Researcher: A tryptophan sits in a loop at this site on YtxJ, a bacillithiol system redox-active protein from Bacillales. The binder is a helical minibinder of 69 residues.

Target sequence: MEQVKQLNTVEEWQAKLQQSSDKPVFVFKHSTRCPVSADAYDQYLIYLNREPNRDVDYCLVKVVESRPVSNAISEDLSLKHESPQAILIKDGKVAWHTSHWRITKESLQQNAK

Starting binder: SFLRKVRRLGGPFGFRIFLRMISRLIRVRAKRARGGEEDEEDEEDNYDDDDVEDMKNAIMDFIRENFLQ

The two are predicted to dock like this:
Amino acid sequence: MEQVKQLNTVEEWQAKLQQSSDKPVFVFKHSTRCPVSADAYDQYLIYLNREPNRDVDYCLVKVVESRPVSNAISEDLSLKHESPQAILIKDGKVAWHTSHWRITKESLQQNAK
Amino acid sequence: SFLRKVRRLGGPFGFRIFLRMISRLIRVRAKRARGGEEDEEDEEDNYDDDDVEDMKNAIMDFIRENFLQ
């Protein structure tokens, strides 16, 4: 299974944002209190365990536990907060994003590249 | 059919999860109508305003994608 880095501080997030010029960064915003987010998280894990794109750097943000990180992502990307939310970042910019029920192992396979 | 449509958007459990979302929102609203936090043993049902907004947005997104398009 591909490794997932959990981002717990704004500094960790900002480092990943800067690194996105070298390697695409994928961020999954997860609510540990939300059933639809739990389903989307299961889909994310299935994708990562199957045939994930290994040229992408995969991250997780727990939006309740790390609210400042969740807020910083929305501000830095000028992207409306959603939970669950999947965001692909290249060169510090959003390359693709989706949310809620549209986060599936199939949509990740098609778009996390 | 309705189940096939729901499966398209969230896999085989999309509608079941949708119903769980509605049930949780109803429970949270009922708890707030009783004057707040009366059940300290059930802390995991104490959603803040950001959590409620996230749940409401997910529910509305499901309705738009499945019933209003």
């Amino acid at each position: 299974m591909e490794q997932v880095k959990q981002l717990n501080t704004v500094e960790e997030w900002q480092a990943k944002l800067q690194q996105s010029s070298d390697k695409p960064v994928f961020v999954f915003k997860h609510s540990t209190r939300c059933p639809v987010s739990a389903d989307a998280y299961d889909q994310y894990l299935i994708y990562l365990n199957r045939e994930p794109n290994r040229d992408v750097d995969y991250c997780l943000v727990k939006v309740v536990e790390s609210r400042p990180v969740s807020n910083a992502i929305s501000e830095d990307l000028s992207l409306k907060h959603e939970s669950p939310q999947a965001i692909l970042i290249k060169d510090g910019k959003v390359a693709w994003h989706t949310s809620h029920w549209r986060i599936t192992k199939e949509s990740l396979q098609q778009n996390a590249k | 059919s309705f189940l096939r449509k729901v499966r398209r958007l969230g896999g085989p459990f999309g509608f079941r999860i949708f119903l769980r979302m509605i049930s949780r929102l109803i429970r949270v609203r009922a708890k707030r109508a009783r004057g707040g936090e009366e059940d300290e043993e059930d802390e995991e049902d104490n959603y803040d305003d950001d959590d409620v907004e996230d749940m409401k947005n997910a529910i509305m997104d499901f309705i738009r994608e499945n019933f209003l398009q």

Modeller: Every structure and outcome here is a computational prediction, and none is an experimental measurement. That tryptophan is the target's Trp101. The binder approaches the site with its second and third helices and the loop between them. Each mutant is built on the running best and compared with it, beginning with the starting binder.

Researcher: F62V shrinks a binder residue in helix 3 that rests against target Trp101. Is it worth keeping?

Modeller: No, predicted binding declines. The mutant has no reliable pose, but valine may be too short to replace the contact between aromatic rings.

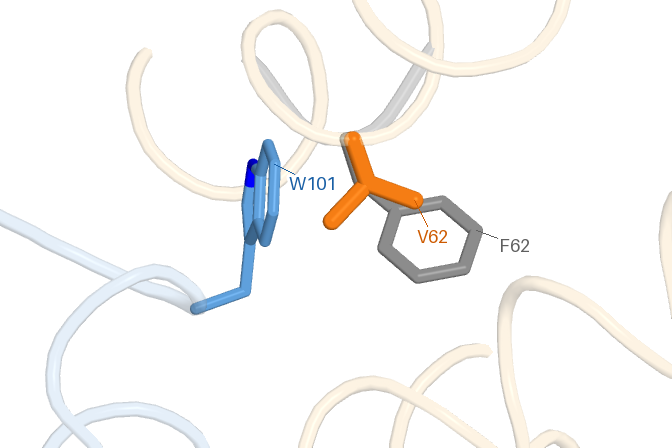
F62V beside target Trp101, with the old side chain gray, the new one orange and the target blue. Only one of the repeated predictions is pictured each time, with dashes for its possible hydrogen bonds; the text goes by what most predictions agree on, which may be fewer bonds.

Researcher: Binder Asp61, in helix 3, lies against target His100, hydrogen-bonds to it and forms a salt bridge with target Arg102. Does D61S bind better?

Modeller: No, it is predicted to bind worse. Its placement is uncertain, though a short, neutral serine plausibly preserves too little of that network.

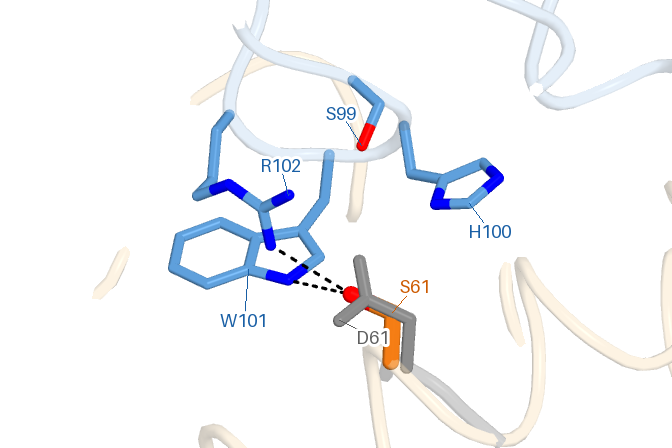
D61S with target Ser99, His100, Trp101 and Arg102.

Researcher: Binder Arg20, in helix 2, leans on target Pro35. What is the expected effect of R20M?

Modeller: Essentially none. Methionine also meets the proline, which suggests that this contact uses the side chain's carbons and does not need its charge.

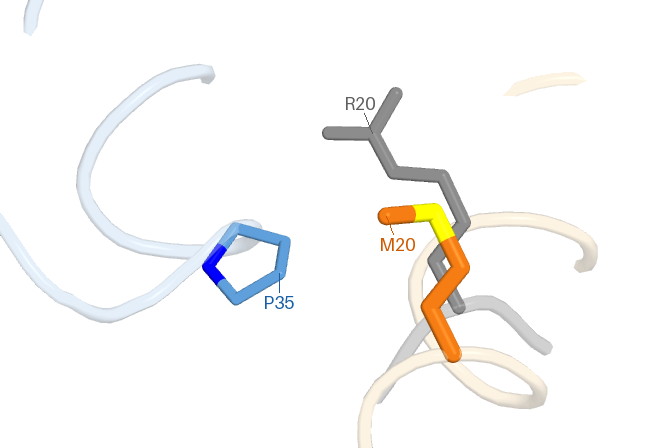
R20M beside target Pro35.

Researcher: Binder Phe18, also in helix 2, touches target Trp101. Is F18L a gain-of-binding mutant?

Modeller: No, it is computed to be neutral. Leucine's contacts are unresolved, but an aromatic ring seems dispensable here.

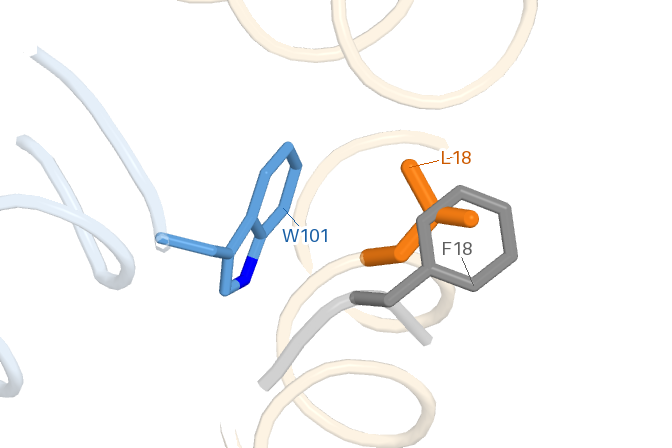
F18L beside target Trp101.

Researcher: Y47F comes with A58E. In the binder's loop, Tyr47 lies along target Arg33 and hydrogen-bonds to its backbone, while Ala58 in helix 3 meets target His100. Is the pair likely to be stickier?

Modeller: No, it is predicted to be less sticky, and no dependable pose emerges. Phenylalanine lacks the bonding hydroxyl, and glutamate may crowd the space around alanine, but neither edit can be singled out.

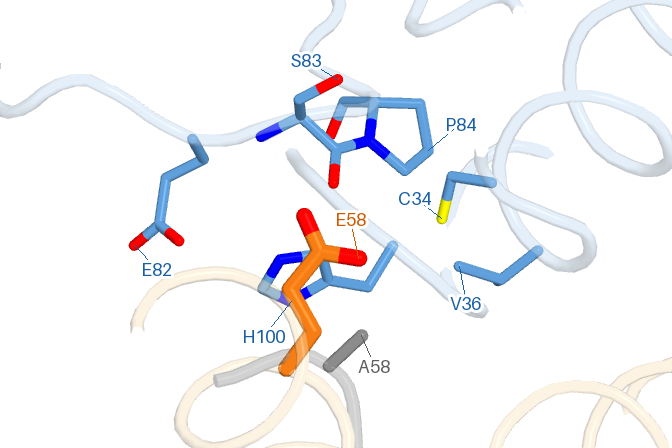
A58E overlaid on the earlier design's pose, with target residues including Glu82, Ser83 and His100.

Researcher: Binder Gly14, in helix 2, only grazes target Trp101. Would G14S be worth adopting?

Modeller: Not especially; modelled binding barely changes. Serine skims the same ring, apparently adding little contact.

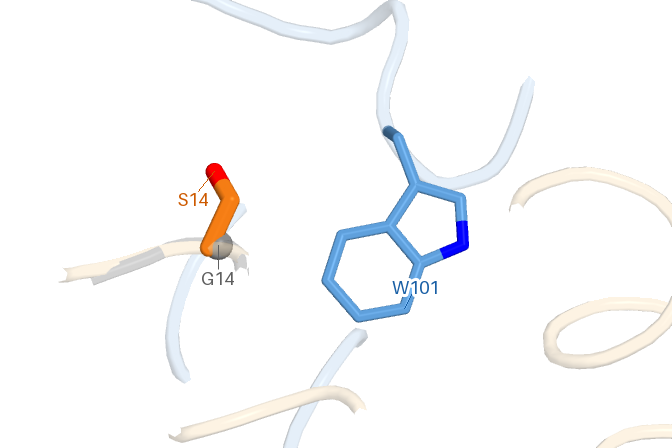
G14S near target Trp101.

Researcher: Binder Lys56, in helix 3, has no lasting contact with the target. Is binding better with K56L?

Modeller: No, the prediction is about the same. The mutant's pose is uncertain, but this position probably lies outside the interface.

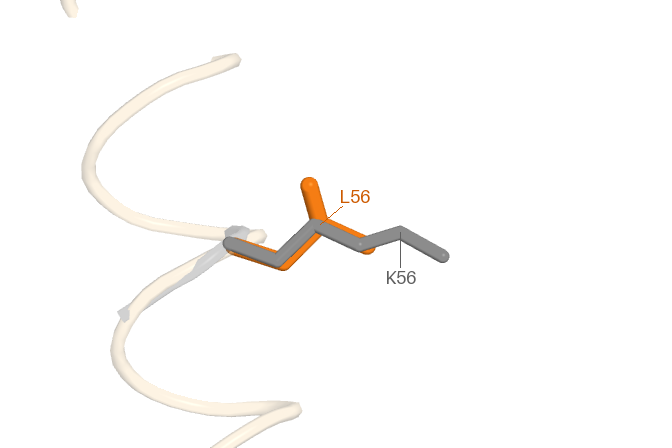
K56L, with no target residue close enough to draw.

Researcher: Binder Leu9, in helix 1, just brushes target Trp101. What should I expect from L9I?

Modeller: No effect on binding is expected. Isoleucine cannot be placed reliably, though so similar a side chain at a marginal contact plausibly changes little.

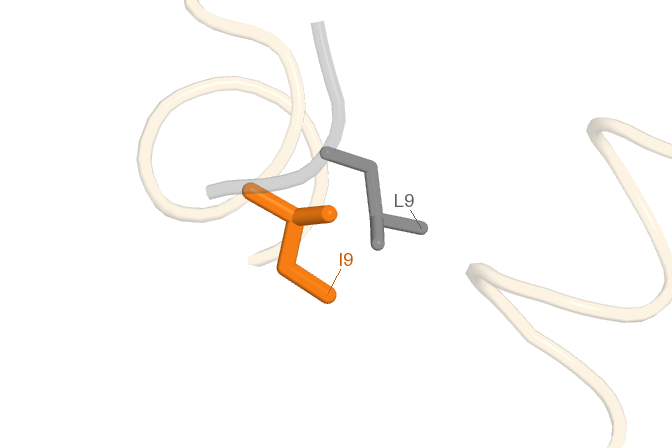
L9I overlaid on the earlier design's pose, with no target residue near enough to draw.

Researcher: R20W returns to the binder arginine against target Pro35. Does it count as a gain of binding?

Modeller: No, predicted binding is neutral. Tryptophan keeps the proline contact. Binder Met21 trades target Cys34 and Pro35 for Trp101, and binder Ile17 loses target Asp39. Position 20 seems to accept quite different large side chains.

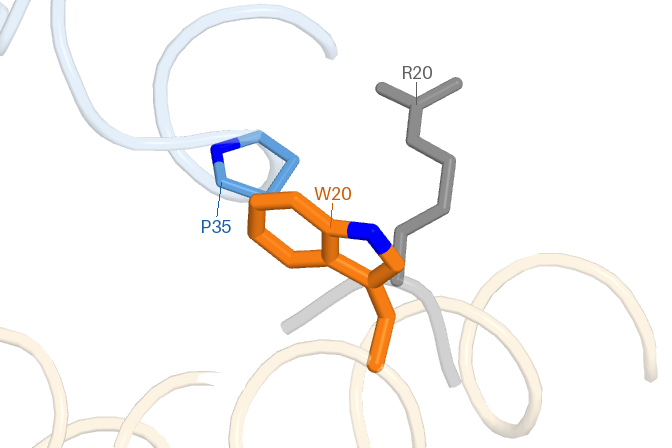
R20W beside target Pro35.

Researcher: L9N and A58G change the binder leucine at the edge of target Trp101 and the alanine against target His100. Do they make it stickier?

Modeller: No, less sticky by the prediction, with no trustworthy pose. Glycine removes a contacting methyl group, and both new residues tend to weaken helices. Either edit could be responsible.

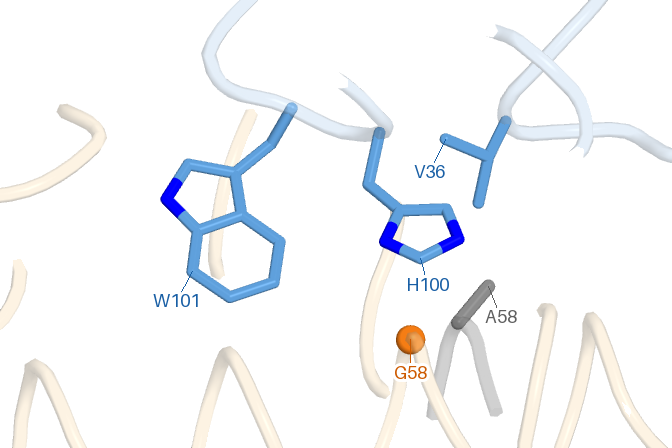
A58G with target Val36, His100 and Trp101.

Researcher: Binder Met21, in helix 2, nestles against target Cys34, Pro35 and Val36. Is M21W one to keep?

Modeller: No, computed binding declines. The new contacts are unclear; a rigid, bulky ring may fit this surface less well than flexible methionine.

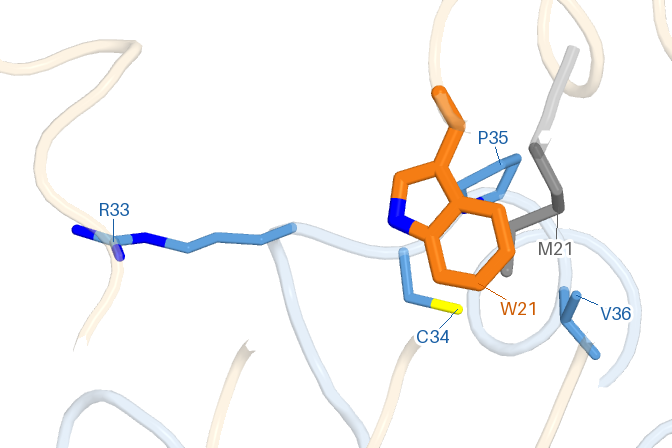
M21W with target Arg33, Cys34, Pro35 and Val36.

Researcher: Binder Asp61 and Glu65, in helix 3, both pair with target Arg102, and Asp61 also engages target His100. Does D61I with E65R bind better?

Modeller: No, it is modelled as worse, without a settled pose. Removing both acids and putting a positive charge near the target's arginine is a plausible cause, although the edits are not separated.

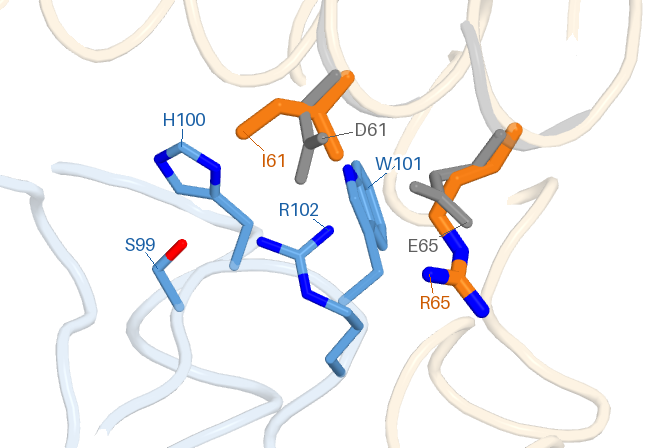
D61I and E65R overlaid on the earlier design's pose, with target Ser99, His100, Trp101 and Arg102.

Researcher: Y47H replaces the binder tyrosine that lies along target Arg33 and bonds to its backbone. What is the expected effect?

Modeller: Binding is expected to stay about level. Histidine's contacts cannot be established, but another polar ring may be an adequate substitute.

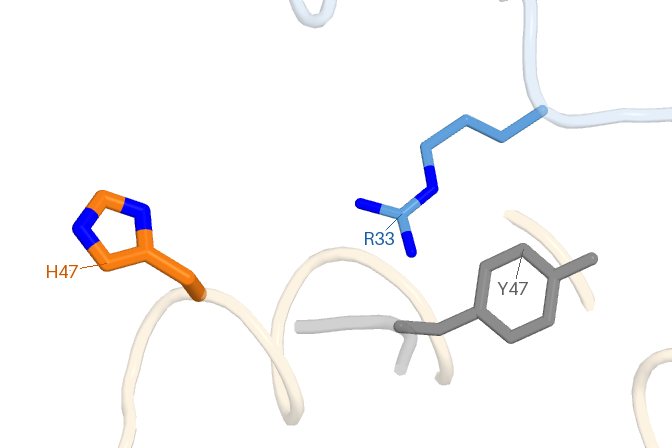
Y47H overlaid on the earlier design's pose, beside target Arg33.

Researcher: Binder Phe13, in helix 2, makes no consistent contact with the target. Is F13K a gain-of-binding mutant?

Modeller: Yes, it gains predicted binding. Lysine forms a salt bridge with Asp39 in a target helix, probably giving an idle position a useful partner. F13K is carried forward as the running best.

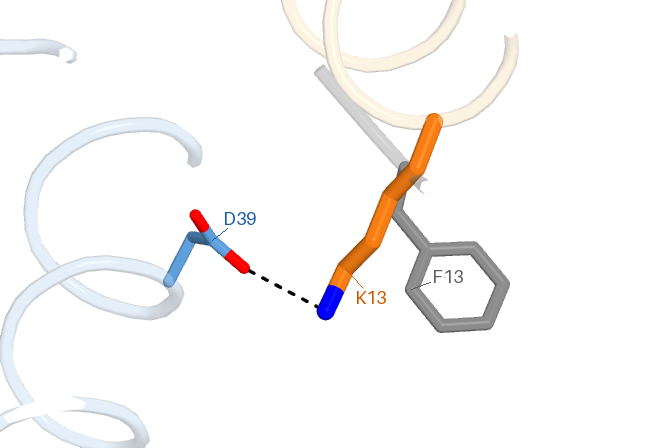
F13K beside target Asp39.

Researcher: E43D comes with D54V. Binder Glu43, in the loop, grazes target Arg33. Binder Asp54, in helix 3, hydrogen-bonds to target His81 and touches target Ser83. Is this mutant stickier?

Modeller: No, it is predicted to be far less sticky, and its pose is unreliable. Valine's side chain cannot hydrogen-bond, making D54V the likelier cause, but the conservative E43D is not ruled out.

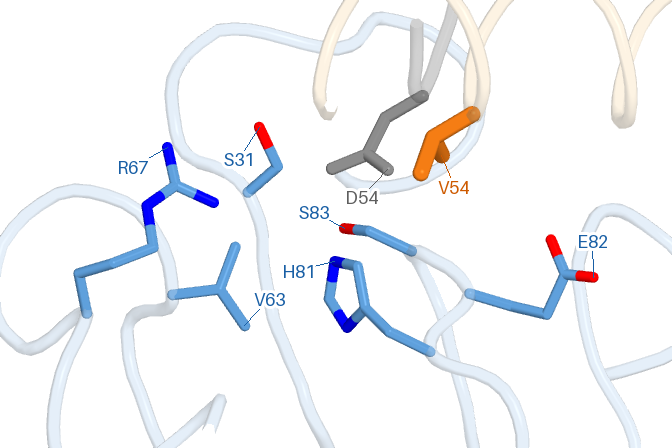
D54V with target residues including Arg67, His81 and Ser83.

Researcher: Binder Gly10, in helix 1, has no stable target contact. Binder Arg24, in helix 2, meets target Pro35 and hydrogen-bonds to the backbone of target Arg33. Are G10L and R24I worth keeping together?

Modeller: Yes, predicted binding improves greatly. Leu10 reaches target Trp101, and Ile24 keeps the proline contact. Binder Phe18 gains contact with target Trp101, binder Met55 meets target Cys34, and binder Glu44 makes a backbone hydrogen bond to target Arg33, while binder Tyr47 loses its hydrogen bond.

Broader hydrophobic contact may explain the gain, though neither edit can take the credit alone. Both join F13K in the running best.

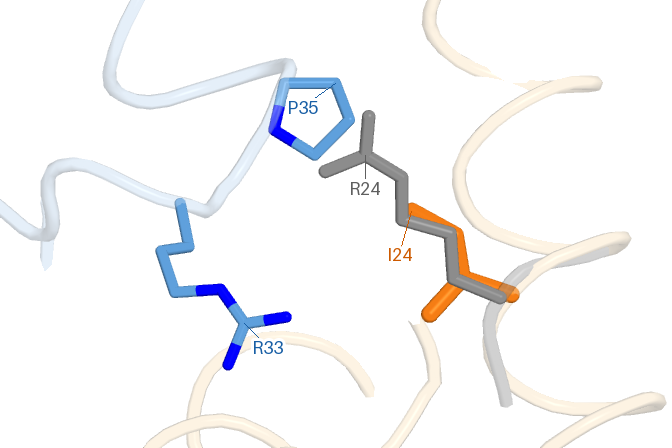
R24I with target Arg33 and Pro35.

Researcher: Binder Asp51, in helix 3, now only skims target Ser31 and Val64. Binder Asp61 still engages target His100 and Arg102, but sits near the like-charged target Glu82. Does D51F with D61Q bind better?

Modeller: No, computed binding is about the same. Phe51 lies against target Arg33, Cys34 and Val64. Gln61 keeps the contact and hydrogen bond with target His100, shedding both the salt bridge and the repulsion. Binder Asp54 gains a salt bridge to target Arg67, while binder Asn46 and Ala58 lose their links to target Arg33 and Trp101, respectively. Gains and losses may cancel, and the running best stands.

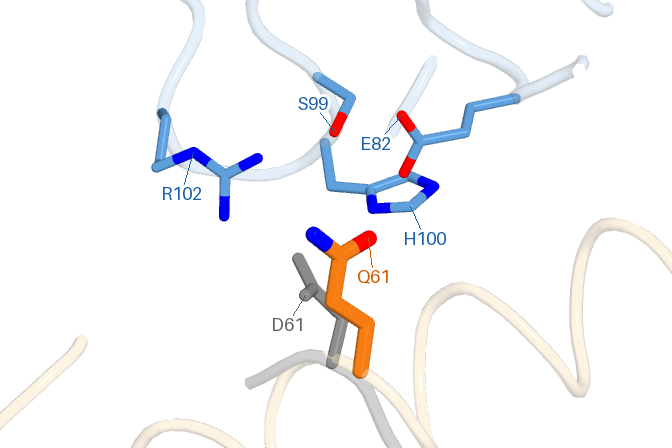
D61Q with target Glu82, Ser99, His100 and Arg102.

Researcher: Binder Leu10 rests on target Trp101, and binder Tyr47 on target Arg33. What is expected from L10M with Y47D?

Modeller: They are expected to diminish binding. Met10 still meets the tryptophan, but Asp47 leaves target Arg33 and merely brushes target Arg67. Binder Glu44 and Asn46 lose their backbone hydrogen bonds to Arg33, although binder Asp48 gains a salt bridge to it and binder Asp51 hydrogen-bonds to target Ser31. The loop's altered contacts look the likelier cause, but L10M may contribute.

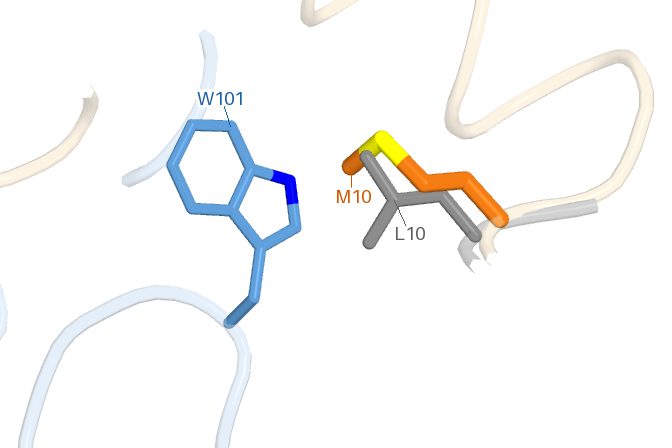
L10M beside target Trp101.

Researcher: D51E lengthens the binder aspartate that skims target Ser31 and Val64. Is it likely to make the binder stickier?

Modeller: Yes, it is predicted to be stickier. Glu51 forms a salt bridge with target Arg33 and settles against target Val64. The extra reach probably outweighs two losses: binder Glu44's backbone bond to target Arg33, and binder Ala58's contact with target Trp101. D51E enters the running best.

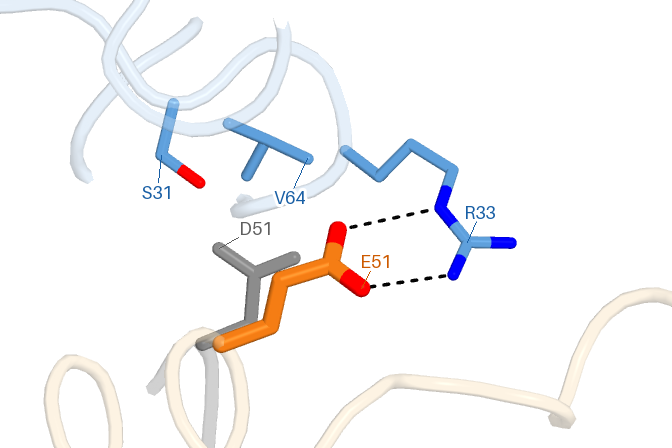
D51E with target Ser31, Arg33 and Val64.

Researcher: Which design ranks highest overall?

Modeller: The one carrying G10L, F13K, R24I and D51E. Its predicted binding is far better than the starting binder's, and its interface is modelled with confidence.

Final binder: SFLRKVRRLLGPKGFRIFLRMISILIRVRAKRARGGEEDEEDEEDNYDDDEVEDMKNAIMDFIRENFLQ

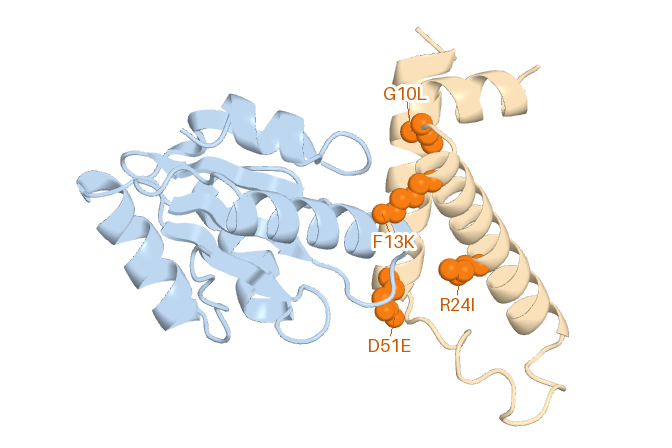
The whole final complex, with the target pale blue, the binder pale orange and side chains that differ from the start as orange spheres.

Researcher: What does this target want from a binder?

Modeller: The predictions favor hydrophobic cover over two patches. Binder Leu10, Phe18 and Phe62 meet target Trp101, binder Ile24 meets target Pro35, and binder Ile17 and Met21 span from that tryptophan to target Pro35 and Val36. Binder positions 18 and 20 tolerate the substitutes tried.

Around that core, they favor polar side chains that reach a partner. From binder to target, the pairs are Lys13 with Asp39, Asp50 with Arg67, Glu51 with Arg33, Asp54 with His81, Asp61 with His100 and Arg102, and Glu65 with Arg102.

In the binder, they argue against valine at 62, tryptophan at 21 and serine at 61, although glutamine at 61 is tolerated alongside D51F. More tentatively, because the losses come from paired edits, they favor keeping a ring at 47, a hydrogen-bonding side chain at 54, alanine at 58 and an acid at 65.